Antibody Fv mutations against a bacterial DUF1653 domain-containing protein

This site on a bacterial DUF1653 domain-containing protein poses a mixed chemical problem. Its strands expose leucine and isoleucine, while the adjoining loops carry glutamates, aspartate and lysines. An antibody has to cover the nonpolar surface without burying charges unpaired. Nothing here is measured: all structures and binding effects are computed predictions.

Target sequence: MGEKKLGKYIHYKGNLYEIIAFGKHSENLEDMVIYKALYESEEFGKDMIWIRPEKNFFEMVEINGIKKARFTFLE

Starting Fv: VH: EVQLQQSGAELVRPGALVKLSCKASGFTSTKQTTHWVKQRPEQGLEWIGRIFSGSGKLIYDPKFQGKASITADTSSNTAYLQLSSLTSEDTAVYYCARKSDTGLNYVMQYWGQGTSVTVSS VL: DIQMTQSPASLSVSVGETVTITCRASENIGVYLAWYQQKQGKSPQLLVYAYRYLLDGVPSRFSGSGSGTQYSLKINSLQSEDFGNYYCQHIHYDSGHTFGGGTKLEIK

In silico complex, binder last:
Amino acid sequence: MGEKKLGKYIHYKGNLYEIIAFGKHSENLEDMVIYKALYESEEFGKDMIWIRPEKNFFEMVEINGIKKARFTFLE
Amino acid sequence: EVQLQQSGAELVRPGALVKLSCKASGFTSTKQTTHWVKQRPEQGLEWIGRIFSGSGKLIYDPKFQGKASITADTSSNTAYLQLSSLTSEDTAVYYCARKSDTGLNYVMQYWGQGTSVTVSS
Amino acid sequence: DIQMTQSPASLSVSVGETVTITCRASENIGVYLAWYQQKQGKSPQLLVYAYRYLLDGVPSRFSGSGSGTQYSLKINSLQSEDFGNYYCQHIHYDSGHTFGGGTKLEIK
């Protein structure tokens, strides 16, 4: 398992993100990743802050029969 | 199939104005980003600017402010590049380009065939 | 603003050879680099994004590498369809878009 760390990541679809914090969901205590889009889109604007469960962020996904990391660390 | 279809070649005189079009087809997204790029004969590529089709939000390279005007018409899936006060420096091929429907929001993945503009005295 | 210096300007090589094209940025651009191919009379085509990732459908003989200010596009075992022009591009949603001067890859 790769290290869970702050920094830049690439989503398997190619968009760039930066993990800016790790946290806890205040009601269910699920570990969460707080990350920022490193692009501008019409729908969400610039630098949108996203949150997802840590397990989900770091899991493998299957795309057309090929396993890929959902997010891959860059720097 | 995704396609960007650009308007035909233009032969114009100095001081004139020209408006180029770029019609998109085969895209599944209702929100589209169109870039414009200039390529002078036997020279490299220069980014002009981009438009968000829905909001009309624009960015230009400073070198093209006052020269270029980018617009979009979502009902026809067409973006436009208007060039004003034409000089010989504006003789070039002009490309439109767009991002992917499915995830690459910061790159220019799909390109039109180019429109040749010739400014002759 | 950021300048991209691409070298060599042209290169004459044979099918089967390995080619490396370089691009130097005037400042650290991190992951924000793309590579394009433009064949004679055609539009540019994206090959590499985020300095090292190949667009789907690009042959694996292409590879991107680099960091900071120095980036390379490598073509292993050159094929006849690989001849044309290659451009690097600094592409960043906030700080702008700059192309390198290009490299013409010709058959020897």

Numbering is sequential along each chain. At the start, heavy-chain CDR-H2 meets target E40 to E42, and CDR-H3 lies against target G14 to L16 and Y39. The light chain covers target I10, L16 and L74 and reaches K46 and D47. Each trial mutates the working design, the best one so far.

1. Heavy-chain G103T is paired with light-chain Y93K. G103 makes a backbone hydrogen bond to target N15, while Y93, in CDR-L3, rests against target L38, Y39, E40 and K46 and hydrogen-bonds to D47. Relative to the working design, the pair is predicted to bind far worse and is dropped. No reliable pose emerges. Threonine may strain a turn suited to glycine, or lysine may be a poor substitute for a broad aromatic ring.

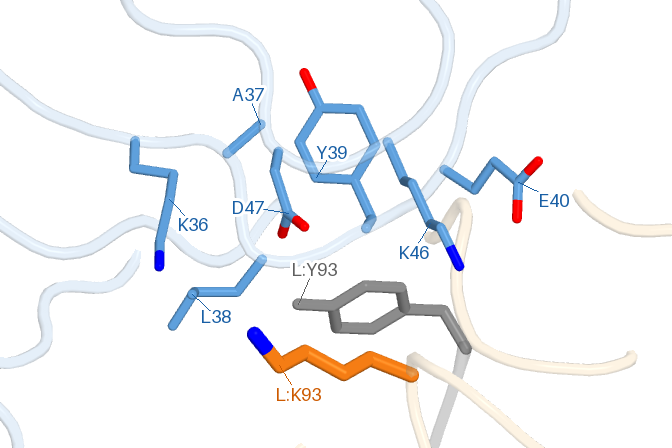
Light-chain Y93K, with the old side chain gray, the new one orange, and target residues including L38, Y39, K46 and D47 blue. These views use one predicted model apiece and draw its polar contacts as dashes; the text goes by what most predictions agree on, which may be fewer bonds.

2. Heavy-chain S55I and Y106R go in together. S55 makes a backbone hydrogen bond to target E42; Y106 bonds to the target G14 backbone and contacts G14, N15, L16 and Y39. In simulations of the complex, this variant is predicted to bind far less favorably than the working design. Its placement is too uncertain to assign contacts. Losing the CDR-H3 ring and crowding target E42 are both plausible costs.

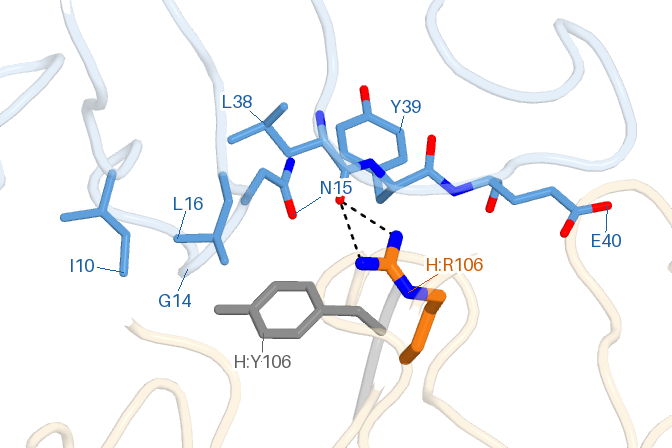
Heavy-chain Y106R with target G14, N15, L16 and Y39.

3. Light-chain Y32W and Y93D replace the CDR-L1 tyrosine on target L16 and the CDR-L3 tyrosine bonded to target D47. Predicted binding deteriorates versus the working design. W32 keeps target L16 and adds L38, but D93 loses the tyrosine's contacts and sits near target E40. Lost packing and repulsion between the acids probably outweigh anything the larger ring offers.

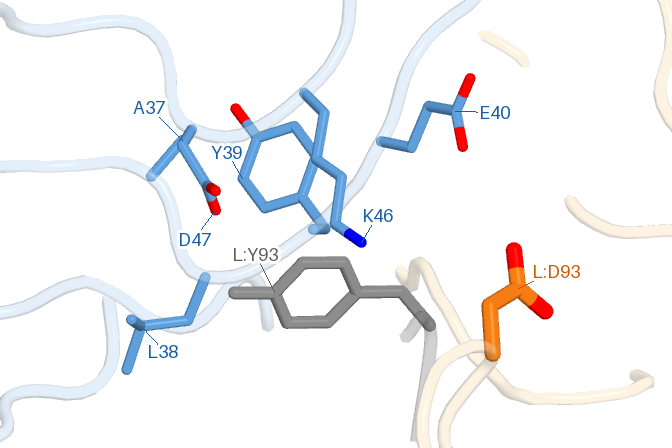
Light-chain Y93D with target L38, Y39, E40, K46 and D47.

4. Heavy-chain S29Y enlarges a CDR-H1 residue with no consistent target contact. In its presence, modelled binding appears diminished. The tyrosine finds no lasting partner either, and light-chain V31 loses its contacts with target L74 and E75. The Fv may shift slightly, but local contacts do not explain the result.

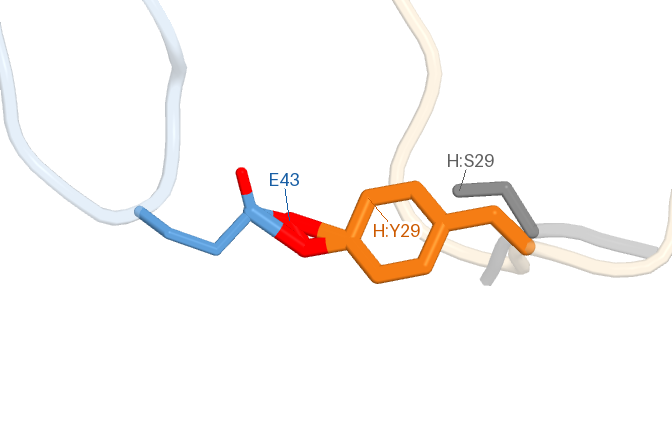
Heavy-chain S29Y with target E43.

5. Heavy-chain F52M and S53K accompany light-chain A50S. F52 lies along target E40, S41 and E42, S53 grazes E42, and A50 lightly meets target I10 and L16. The predictions flag a large affinity loss, so the starting Fv remains the working design. The complex has no dependable pose, and the loss cannot be assigned to any one mutation.

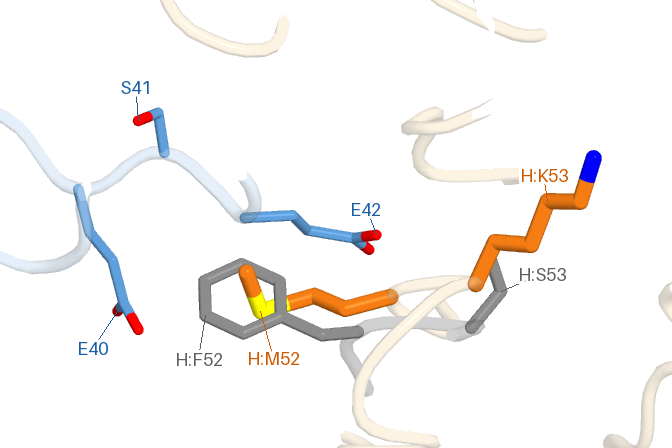
Heavy-chain F52M and S53K with target E40, S41 and E42.

6. Light-chain Y53V shrinks a CDR-L2 residue that rests on target I10 and L74. Relative to the working design, it is expected to bind better and is carried forward. V53 keeps only target I10. Light-chain V31 gains contact with target K8, light-chain A50 with target L16, and light-chain Y51 hydrogen-bonds to target E75, although some packing on target I10, G14 and S41 lapses elsewhere. The compact hydrophobe may let neighboring residues settle closer to the strands.

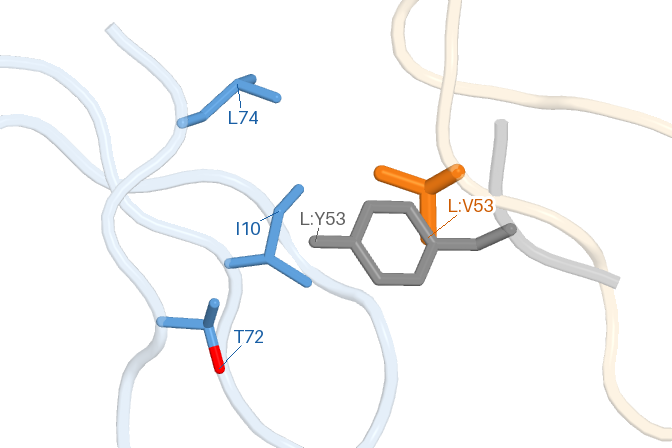
Light-chain Y53V with target I10, T72 and L74.

7. Heavy-chain F52M is combined with light-chain G30S. F52 now contacts target E40 and E42, while G30, in CDR-L1, has no stable partner. In the simulated complex, the variant is predicted to bind more favorably and becomes the working design. M52 spans target E40 to E42, S30 hydrogen-bonds to target K8 and E75, and light-chain Y51 switches from target E75 to the L74 backbone. A hydroxyl can serve both charged groups, and flexible methionine may follow the loop better, so either could contribute. F52M alone is thus unlikely to explain trial 5.

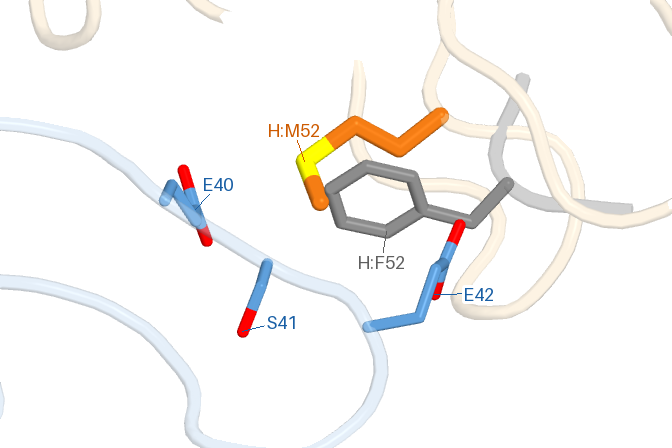
Heavy-chain F52M with target E40, S41 and E42.

8. Light-chain Y51Q and Y93N exchange rings for amides. Y51 leans on target L74 and bonds to its backbone; Y93 covers target L38, Y39 and K46 and bonds to D47. Computed binding falls below that of the working design. Q51 only brushes target E75, and N93 contacts target Y39 and E40 without the D47 bond. The amides probably lack the reach and surface of tyrosine.

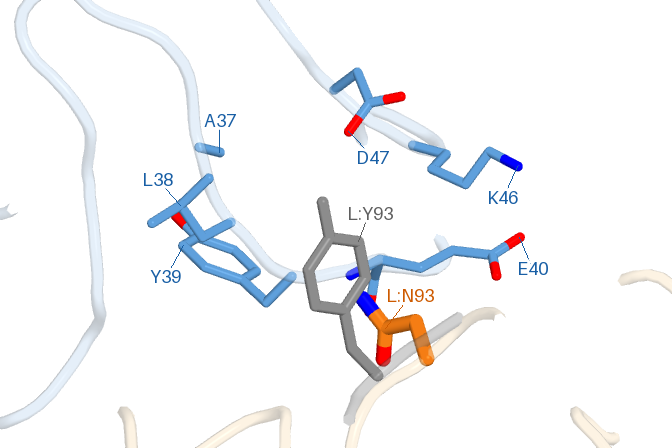
Light-chain Y93N with target L38, Y39, E40, K46 and D47.

9. Heavy-chain G54Y and Y106F join light-chain A50D. G54 makes a backbone hydrogen bond to target E42, Y106 bonds to the target G14 backbone and contacts N15 and L16, and A50 skims target I10, L16 and L74. With these mutations, predicted binding appears greatly diminished. No trustworthy pose results. Bulk replacing glycine, a missing hydroxyl and an acid facing nonpolar residues are all possible causes.

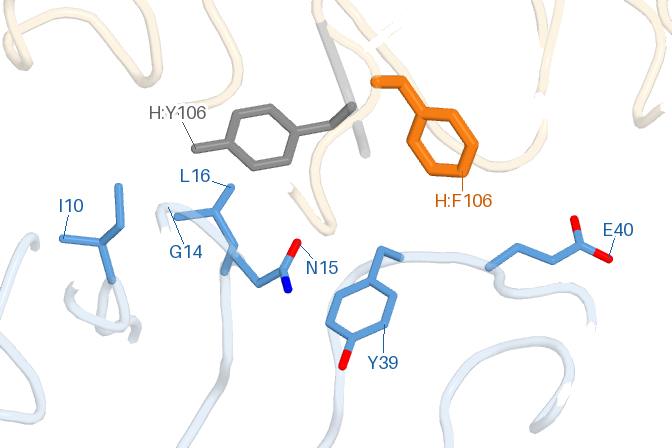
Heavy-chain Y106F, overlaid on the working design's pose, with target G14, N15, L16 and Y39.

10. Light-chain A50N alone changes the alanine bordering target I10, L16 and L74. It is flagged for a predicted affinity loss, and alanine stays. N50 bonds to the target G14 backbone and contacts L16. However, heavy-chain R50 loses its salt bridge to target E40, heavy-chain L104 moves from target G14 to N15 and Y39, and heavy-chain K57 nears the like-charged target K46. Making room for asparagine seems to disturb the heavy-chain fit.

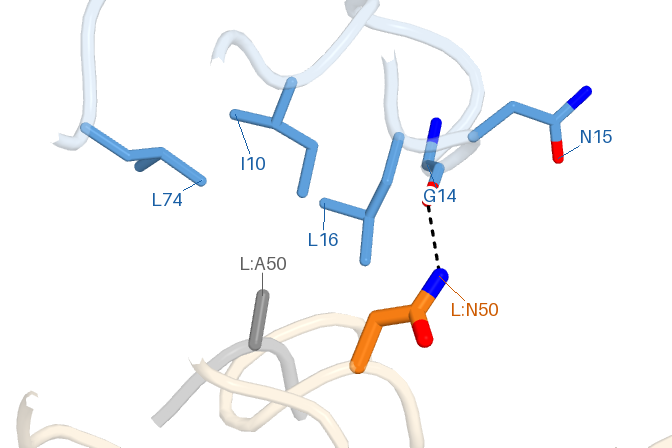
Light-chain A50N with target I10, G14, L16 and L74.

11. Heavy-chain T102N and N105K come with light-chain R52G. T102 grazes target K13, N105 bonds to target N15 and contacts Y39, and R52 bonds to the target F73 backbone. Relative to the working design, predicted binding is about the same, and the set is not kept. Heavy-chain K105 and G103 make backbone hydrogen bonds to target N15. N102 and G52 have no lasting contacts, and light-chain Y51 releases target L74. Gains in CDR-H3 may offset losses in CDR-L2.

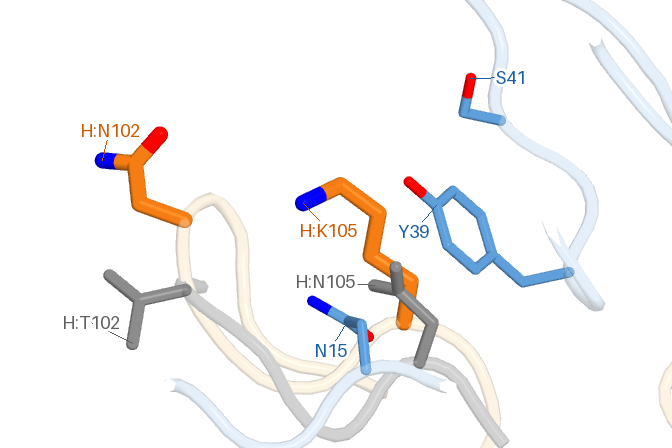
Heavy-chain N105K and T102N with target N15, Y39 and S41.

12. Heavy-chain Q32N and T102E accompany light-chain Y32F. Q32 has no regular target contact, T102 brushes target K13, and Y32 rests on target K8 and L16. In simulations, this variant is predicted to bind more favorably than the working design and replaces it. Light-chain F32 contacts target L16 and L38, while neither new heavy-chain residue steadily engages the target. Phenylalanine plausibly suits the leucines, though its contribution is not isolated.

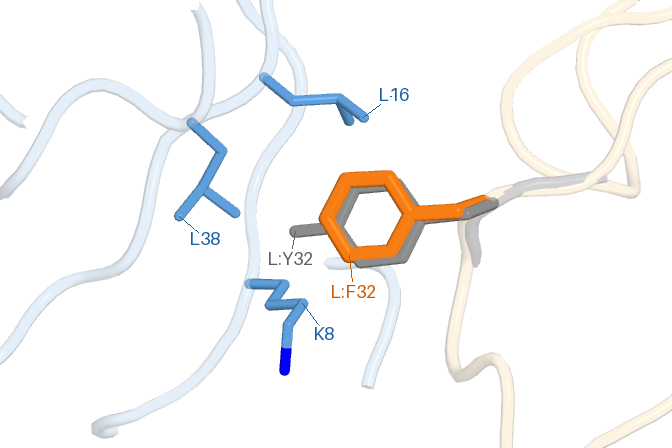
Light-chain Y32F with target K8, L16 and L38.

13. Light-chain Y51R, R52Y and Y93F alter residues that hydrogen-bond to the target's L74 backbone, F73 backbone and D47, respectively. Predicted binding deteriorates sharply versus the working design. R51 keeps the backbone bond and adds a salt bridge to target E75, Y52 lies on target L74, and F93 retains broad packing. The bonds to target F73 and D47 disappear, which suggests that packing and a new ion pair cannot replace them.

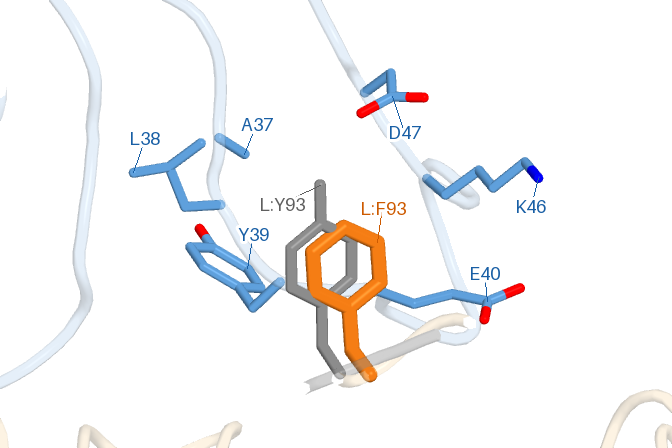
Light-chain Y93F with target L38, Y39, E40, K46 and D47.

14. Heavy-chain R50Q, K57Y and Y106Q are introduced together. R50 and K57 form salt bridges with target E40; Y106 bonds to the target G14 backbone and contacts N15 and L16. In their presence, computed binding appears diminished. Q50 makes no persistent contact, and Y57 and Q106 merely graze target E40. Lost charge pairing, lost aromatic contact or both are probably responsible.

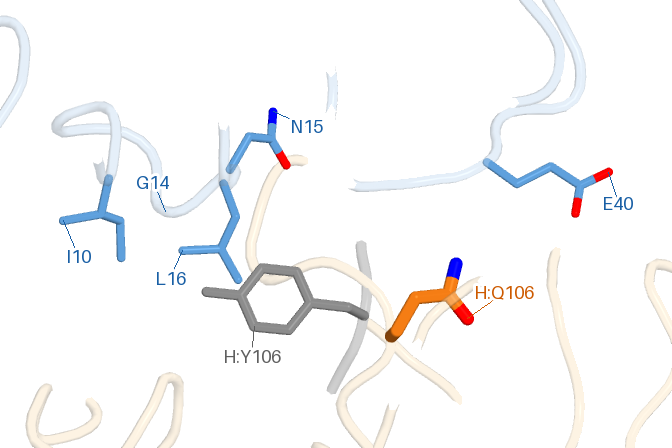
Heavy-chain Y106Q with target G14, N15, L16 and E40.

15. Heavy-chain K99D and N105K join light-chain H97N. Only N105 consistently touches the target, bonding to N15 and resting on Y39. The set is flagged for a predicted affinity gain and is carried forward. K105 keeps the backbone bond to target N15 and the Y39 contact, while D99 and N97 stay off the interface. Heavy-chain K57 adds packing on target E40 but also approaches target K46. These contacts do not clearly explain the gain.

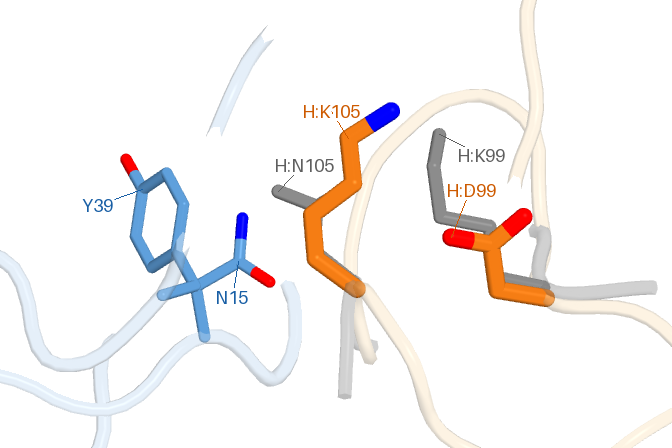
Heavy-chain N105K and K99D with target N15 and Y39.

The best design is that of trial 15, predicted to bind far better than the start, with a confidently modelled interface. It carries heavy-chain Q32N, F52M, K99D, T102E and N105K, and light-chain G30S, Y32F, Y53V and H97N.

Final Fv: VH: EVQLQQSGAELVRPGALVKLSCKASGFTSTKNTTHWVKQRPEQGLEWIGRIMSGSGKLIYDPKFQGKASITADTSSNTAYLQLSSLTSEDTAVYYCARDSDEGLKYVMQYWGQGTSVTVSS VL: DIQMTQSPASLSVSVGETVTITCRASENISVFLAWYQQKQGKSPQLLVYAYRVLLDGVPSRFSGSGSGTQYSLKINSLQSEDFGNYYCQHIHYDSGNTFGGGTKLEIK

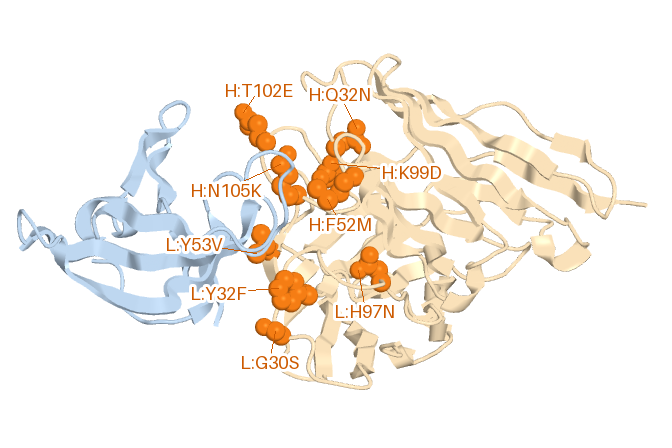
The final complex, with the target pale blue, the Fv pale orange and the mutated side chains as orange spheres.

Over the target's strands, the predictions favor compact nonpolar side chains: light-chain V53 on target I10 and light-chain A50 on target L16, each supported by a single-mutation trial. Evidence from combined mutations favors light-chain F32 near target L38, a small hydroxyl at light-chain 30 between target K8 and E75, and light-chain Y51 and R52 bonding to the target backbone at L74 and F73.

At the loops, the predictions favor tyrosine at light-chain 93, supplying both a ring for target L38 and Y39 and a hydroxyl for D47. Beside it, light-chain D94 pairs with target K46. The acidic target stretch from E40 to E42 is met by heavy-chain K31, flexible M52, small G54 and S55, and positive K57. Heavy-chain L104 and K105 hold target N15 through backbone bonds, and heavy-chain Y106 ends against target Y39.

The predictions argue against replacing light-chain Y93 or heavy-chain Y106, since every such variant fares worse, although all carry other mutations too. They also disfavor a larger polar residue at light-chain 50, tyrosine at heavy-chain 29 and an acid next to target E40.